Sequence edits in a minibinder against arsenate reductase

The binder covered a surface of arsenate reductase made of loops and part of a helix, with a small nonpolar patch beside polar and acidic residues. The 88-residue minibinder met this surface with three β-strands. All structures and outcomes described here were model predictions, and none was tested experimentally.

Target sequence: MSKKIIYFLCTGNSCRSQMAEGFGKHYLSDEWEVYSAGMEAHGLNPNAVKAMNEVGIDISDQTSDLIHIDLLNNADFVVTLCGDAADKCPLTPAHVKREHWGFDDPAKAEGTKEERWMVFQRVRDEIGARIKKFAETGE

Starting binder sequence: MEKSFEERLKEIAKEAKEKGYTAKAKGWINSEGEPGLLIIFKKPDGKIDVEAIELLGIEIDAEELEEILKENPNATLEELYELLKKYQ

Modelled complex:
Amino acid sequence: MSKKIIYFLCTGNSCRSQMAEGFGKHYLSDEWEVYSAGMEAHGLNPNAVKAMNEVGIDISDQTSDLIHIDLLNNADFVVTLCGDAADKCPLTPAHVKREHWGFDDPAKAEGTKEERWMVFQRVRDEIGARIKKFAETGE
Amino acid sequence: MEKSFEERLKEIAKEAKEKGYTAKAKGWINSEGEPGLLIIFKKPDGKIDVEAIELLGIEIDAEELEEILKENPNATLEELYELLKKYQ
């Protein structure tokens, strides 16, 4: 097995971690196998699919999954995207690198429909930029 | 006037047939814990389009919807409508 494993975690595995999986597969796939999961499995959020489609990334075949313990324990890098996931993620062996890259929950944005959509687009772009930075720098 | 889920689903299925799109449904749970449908259109050129359908007037909870979708992963939109209409 030649690729490292990166595992993006959020609470419901519906928005942030799904978008992160999409960007991860787009930017990291040469060196990384990319997965996502949540403490719960809420299904793929329609606005996440729409937001990613706007930037040319099709996540429509991705699935919403509970954390697989075997995958978690064998990951090289676990990234939590929300505070709840950071707090509740199961313990991992010492070899698993863990980091927290926190982003606003776009599904809970307030305001007009347009304002809420703009939050969705902003969080999408923030996640994309963070993963692109990781791809380019290793950090 | 708001359309029922059956009207929305039938319109979507008819449009997909007329345009030669394939369409698949997935369930999802919104931030308020309410079930909904995500409809994904795959166009002949490989591009996608997306619609969300709220399950207004349907007496189904998220667990029941998930079970139906899990048991019927290849259901067409017409088959999905038939499965869900008994919850109206």
């Amino acid at each position: 097995m030649s690729k490292k494993i990166i595992y993006f975690l959020c609470t419901g595995n519906s928005c942030r971690s799904q978008m992160a999986e999409g960007f991860g597969k787009h930017y990291l796939s040469d060196e990384w196998e990319v997965y996502s999961a949540g403490m719960e499995a809420h299904g793929l959020n329609p606005n996440a699919v729409k937001a990613m489609n706007e930037v040319g990334i099709d996540i429509s075949d991705q699935t919403s999954d509970l954390i697989h313990i075997d995958l978690l324990n064998n990951a090289d890098f676990v990234v939590t995207l929300c505070g709840d996931a950071a707090d509740k993620c199961p313990l991992t062996p010492a070899h698993v690198k863990r980091e927290h890259w926190g982003f606003d929950d776009p599904a809970k944005a307030e305001g007009t429909k347009e304002e809420r959509w703009m939050v969705f687009q902003r969080v999408r772009d923030e996640i994309g930029a963070r993963i692109k930075k990781f791809a380019e720098t290793g950090e | 006037m708001e359309k029922s889920f059956e009207e929305r689903l039938k319109e979507i299925a008819k449009e997909a047939k007329e345009k030669g799109y394939t369409a698949k449904a997935k369930g999802w749970i919104n931030s308020e814990g309410e079930p909904g449908l995500l409809i994904i259109f795959k166009k002949p050129d490989g591009k996608i389009d997306v619609e969300a359908i709220e399950l207004l007037g349907i007496e189904i909870d998220a667990e029941e919807l998930e079970e139906i979708l899990k048991e019927n992963p290849n259901a067409t939109l017409e088959e999905l409508y038939e499965l869900l209409k008994k919850y109206q």

Initially, binder strand 1 ran along target H42 to P46, strand 2 reached from target P46 to D58 and D61, and strand 3 lay against the target helix. Each mutant was made from, and compared with, the best design so far, called the parent.

1. K42R, compared with the parent, produced tighter predicted binding. On strand 2, lysine had formed salt bridges with target D58 and D61, whereas arginine kept only the D58 bridge and a hydrogen bond to target S60. Binder V50 also gained contact with target P46. The geometry of the charge pairing may have mattered more than the number of partners. The edit was kept.

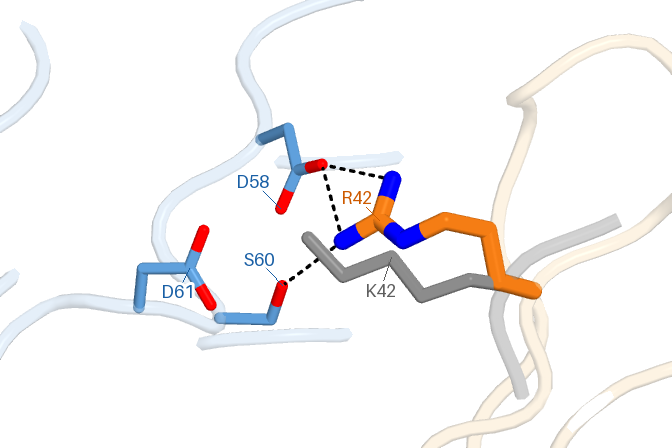
K42R beside target D58, S60 and D61, with the old side chain gray, the new one orange and target residues blue. Throughout, dashed lines are the polar contacts of just the one model drawn; the discussion ignores those that don't recur across predictions.

2. Following K26Y, I29T and I40Q, the binder was expected to bind far less tightly. In the parent, K26 had hydrogen-bonded to the target backbone, I29 had paired with target H42, and I40 had rested on target S60. The mutant could not be placed reliably, leaving the loss unassigned to any one edit, and the parent was retained.

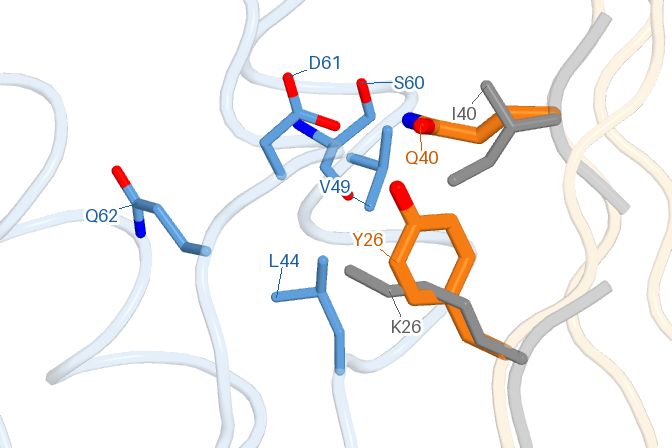
K26Y and I40Q overlaid on the parent's pose, near target L44, V49, S60, D61 and Q62.

3. The result for A52P was that modelled binding deteriorated sharply. Alanine on strand 3 had sat against target P46, and no dependable arrangement emerged with proline. Proline restricts the backbone and lacks an amide hydrogen, which may have disturbed the strand in this particular parent. The mutant was dropped.

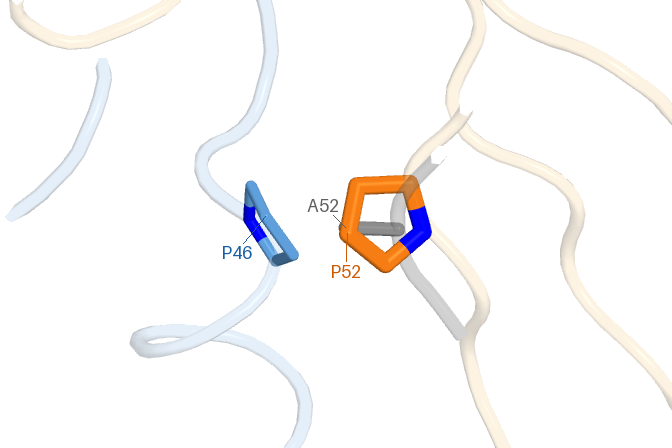
A52P beside target P46.

4. Tighter binding was computed for G27W, S31N and I48L. Glycine on strand 1 had only grazed the target, whereas tryptophan covered target A41, H42 and G43 and formed a main-chain hydrogen bond with target L44. In a binder loop, N31 bonded to the backbone of target A107. On strand 3, L48 stayed against target N53 and D58 but lost a hydrogen bond to the former. Broader loop coverage plausibly helped, although no edit was isolated. All three were carried forward.

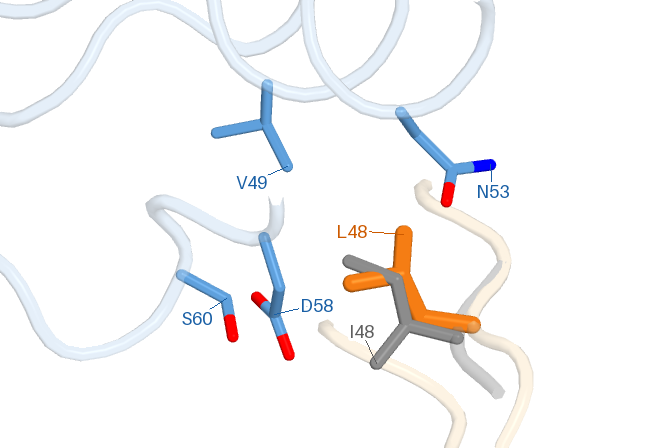
I48L among target V49, N53, D58 and S60.

5. Under W27A, I29Q and N31D, predicted affinity went down steeply. The edits removed the ring covering target A41 to G43, made the side chain at target H42 polar, and put a carboxylate where asparagine had bonded to the backbone of target A107. Without a reliable modelled complex, these possible causes could not be separated. The parent stood.

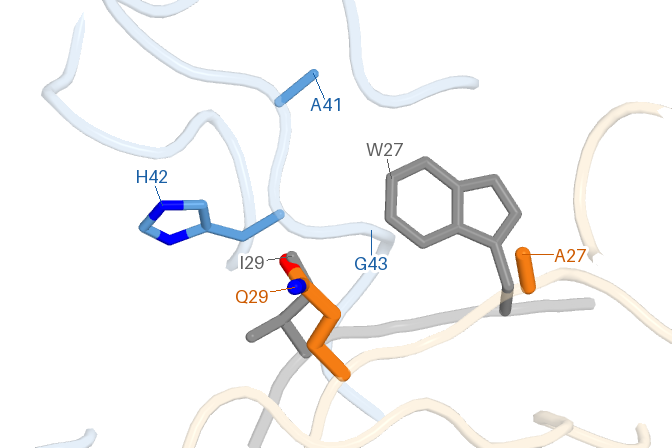
W27A and I29Q beside target A41, H42 and G43.

6. W27A, W28F and I29Q seemed, in the model, roughly inconsequential for binding. A27 made little contact, F28 lost target N45 while keeping G43 and P46, and Q29 preserved the backbone pairing with target H42. Binder N31 gained packing against target A107, perhaps compensating. The contrast with mutant 5 suggested that N31D had been harmful there or W28F helpful here. None of the edits was adopted.

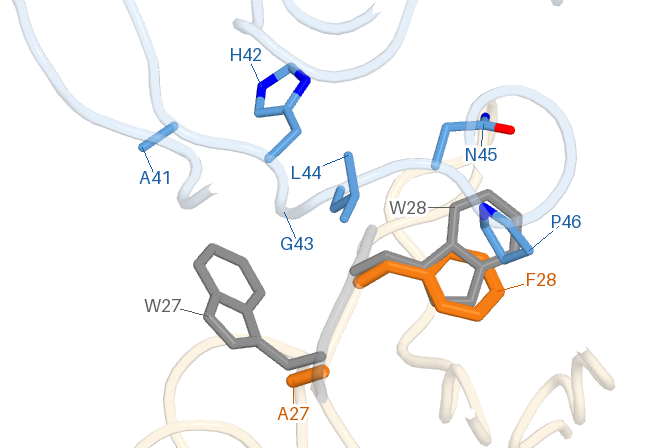
W28F and W27A along target A41 to P46.

7. W28Y, I29Q and L38N produced much looser predicted binding than the parent. Y28 lost target N45, and Q29 held target H42, much as in mutant 6. On strand 2, N38 replaced leucine's packing against target L44 with a hydrogen bond to its backbone. That bond may not have repaid the cost of burying an amide beside target P46, although the tyrosine could also have contributed. The mutant was discarded.

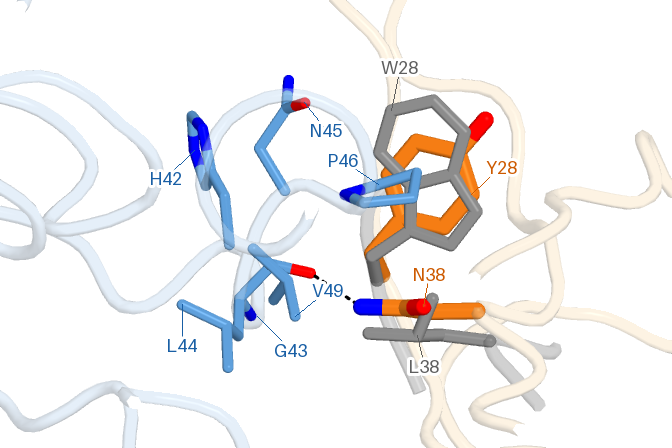
W28Y and L38N near target H42 to P46 and V49.

8. Following L38V, the binder was predicted to bind more tightly. Valine kept target P46 but released L44, while binder I40 gained target V49. Hydrogen bonds from binder K26 to target Q62 and from binder R42 to target S60 disappeared. A smaller, nonpolar side chain well suited to β-strands may have let the sheet settle better against the helix. This mutant became the parent.

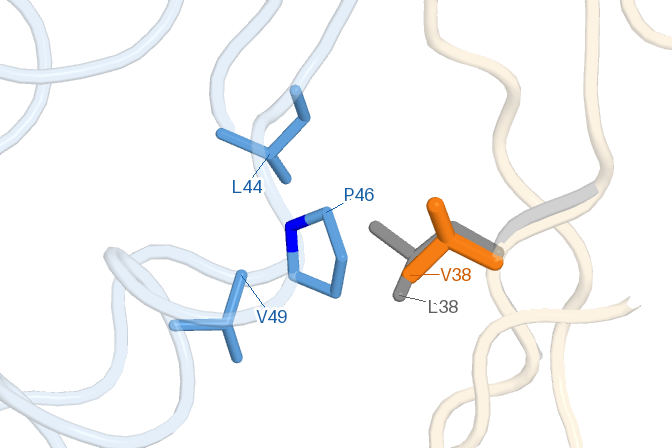
L38V beside target L44, P46 and V49.

9. For W27G, R42K and L48I, the result was that computed binding deteriorated greatly. All three restored starting residues. G27 gave up the packing on target H42 and G43 and the bond to target L44, K42 regained target D61, and I48 matched leucine's contacts. The loss agreed with mutants 1 and 4, and an extra salt bridge did not prevent it. The parent was retained.

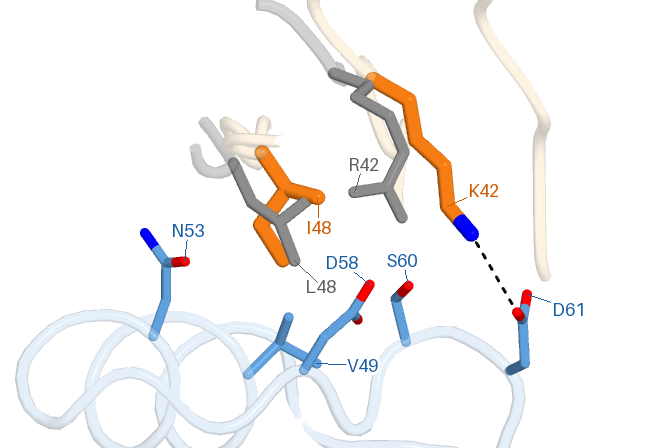
L48I and R42K near target V49, N53, D58, S60 and D61.

10. Weaker binding was computed for K26R, I29K and I40F. R26 shifted its hydrogen bonding from the backbone of target S60 to that of D61 and Q62, K29 maintained the pairing with target H42, and F40 additionally reached target L44. However, binder L48 lost target N53 and binder V50 lost target P46. The bulky ring may have levered strand 3 away from the helix. These edits were not kept.

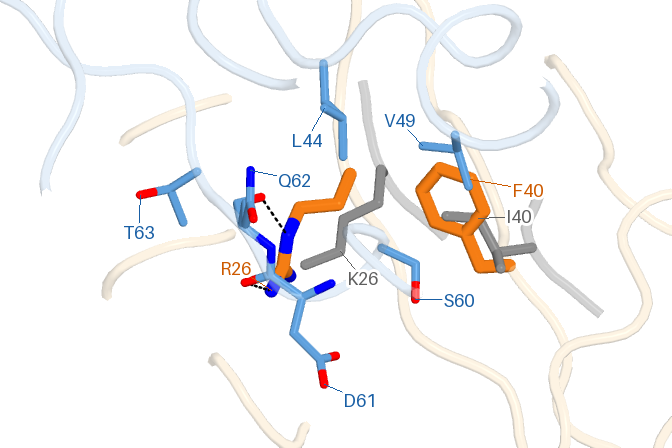
K26R and I40F near target L44, V49 and S60 to T63.

11. Under W27L, N31S and L48I, modelled affinity fell markedly. L27 merely brushed the target loop and lacked the bond to target L44, S31 made no lasting contact, and I48 lost the hydrogen bond to target N53. Binder K24 also lost a salt bridge with target D61. Leucine appeared a poor substitute for tryptophan's flat ring, though its effect was not isolated. The parent stood.

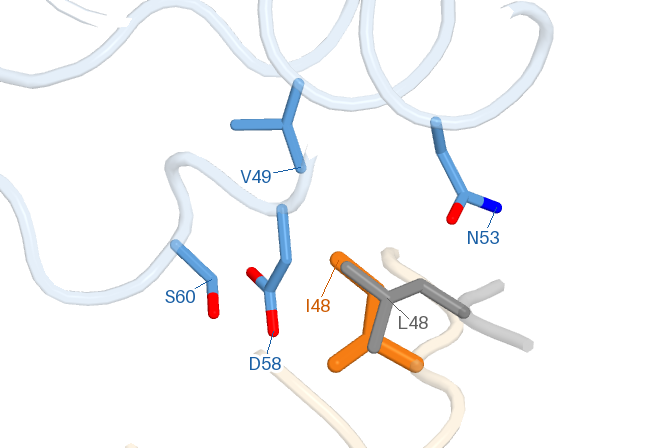
L48I among target V49, N53, D58 and S60.

12. Following N31S, V38F and R42H, the binder was expected to hold the target far less tightly. F38 touched target L44, P46 and V49, but binder W27 lost its bond to target L44, and binder I40 and A52 lost their helix contacts, suggesting crowding. Histidine reduced the salt bridge with target D58 to a hydrogen bond, and S31 had no stable partner. The mutant was dropped.

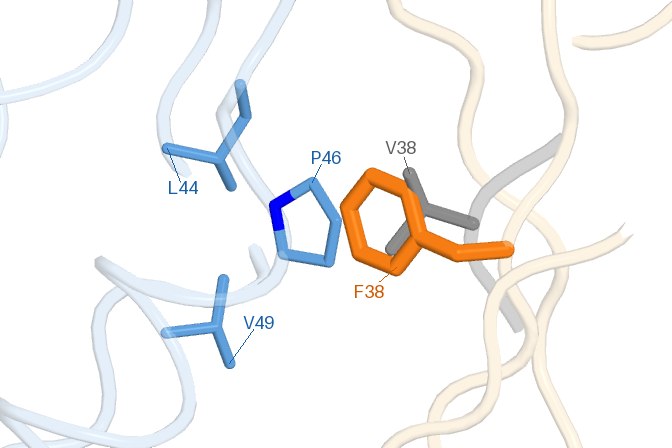
V38F beside target L44, P46 and V49.

13. I53V produced predicted binding about equivalent to the parent's. Neither side chain at this strand 3 position consistently touched the target, which probably explained why removing a methyl group mattered little. Isoleucine was retained.

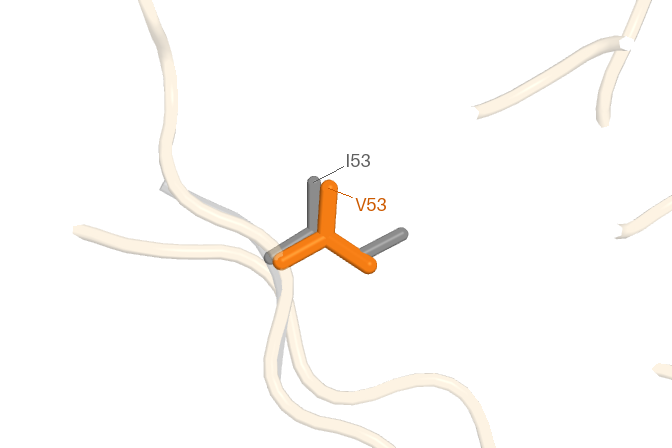
I53V, with no target residue near enough to draw.

14. Following K26R, F41L and A52P, the binder was predicted to bind more tightly. R26 kept the bond to the backbone of target S60 and added a salt bridge with target D61, a plausible but unisolated source of the gain. Binder position 41 made no persistent target contact before or after. P52 rested on target P46 as alanine had, and the contacts did not explain why proline was tolerated here but not in mutant 3. All three edits were carried forward.

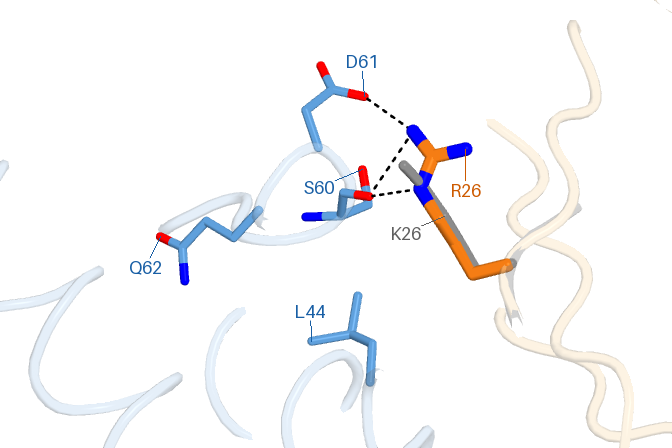
K26R near target L44, S60, D61 and Q62.

15. The result for W27A, W28F and I29Q was that predicted binding deteriorated severely. Backbone pairing with target H42 and L44 survived, but A27 lost its packing and F28 shifted from target G43 toward L44. Binder R26 lost its bridge to target D61, and binder I40 left target V49. The same edits had been neutral in mutant 6, so their cost evidently depended on the intervening changes. The parent was retained.

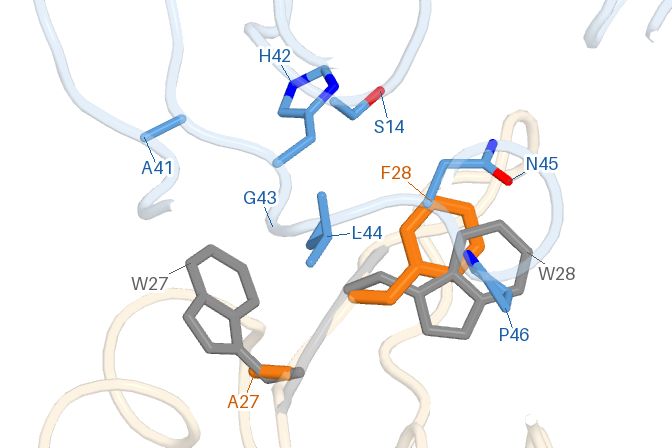
W28F and W27A near target S14 and A41 to P46.

16. Essentially unaltered binding was computed for E32K. This binder loop position had no lasting target contact with either charge, so the reversal presumably had little to act on. The edit was not adopted.

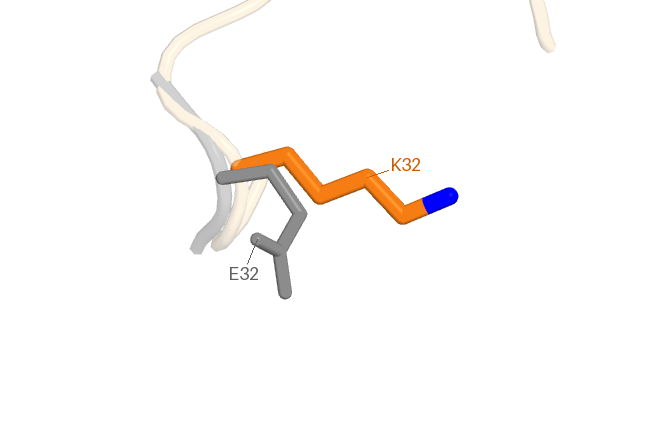
E32K, with no target residue near enough to draw.

The best design was mutant 14, which carried K26R, G27W, S31N, L38V, F41L, K42R, I48L and A52P. Its interface was modelled with confidence, and its predicted binding was far better than that of the starting design.

Final binder sequence: MEKSFEERLKEIAKEAKEKGYTAKARWWINNEGEPGLVIILRKPDGKLDVEPIELLGIEIDAEELEEILKENPNATLEELYELLKKYQ

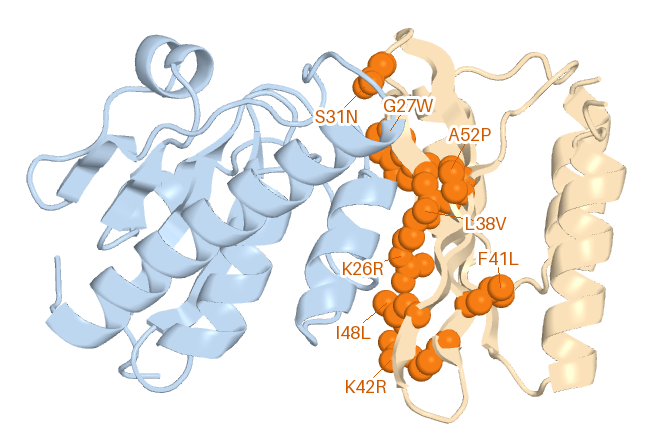
The final complex, with the target pale blue, the binder pale orange and side chains differing from the start as orange spheres.

Overall, the predictions favored a binder whose first strand paired with the backbone of target H42 and L44, with tryptophans at binder positions 27 and 28 covering that loop and asparagine at 31 near target A107. Against the target helix from P46 to N53, they favored aliphatic binder residues: a compact valine at 38, supported by I40, L48 and V50. At the acidic edge, they favored arginines at binder positions 42 and 26, facing target D58 and D61 respectively, with binder K24 also pairing with the latter. They disfavored mutants carrying polar or aromatic side chains at binder positions 38 or 40, and most that removed W27, although these edits always came with others. Proline at binder position 52 depended on its background, and added contacts at one position were a poor guide when neighboring contacts were lost.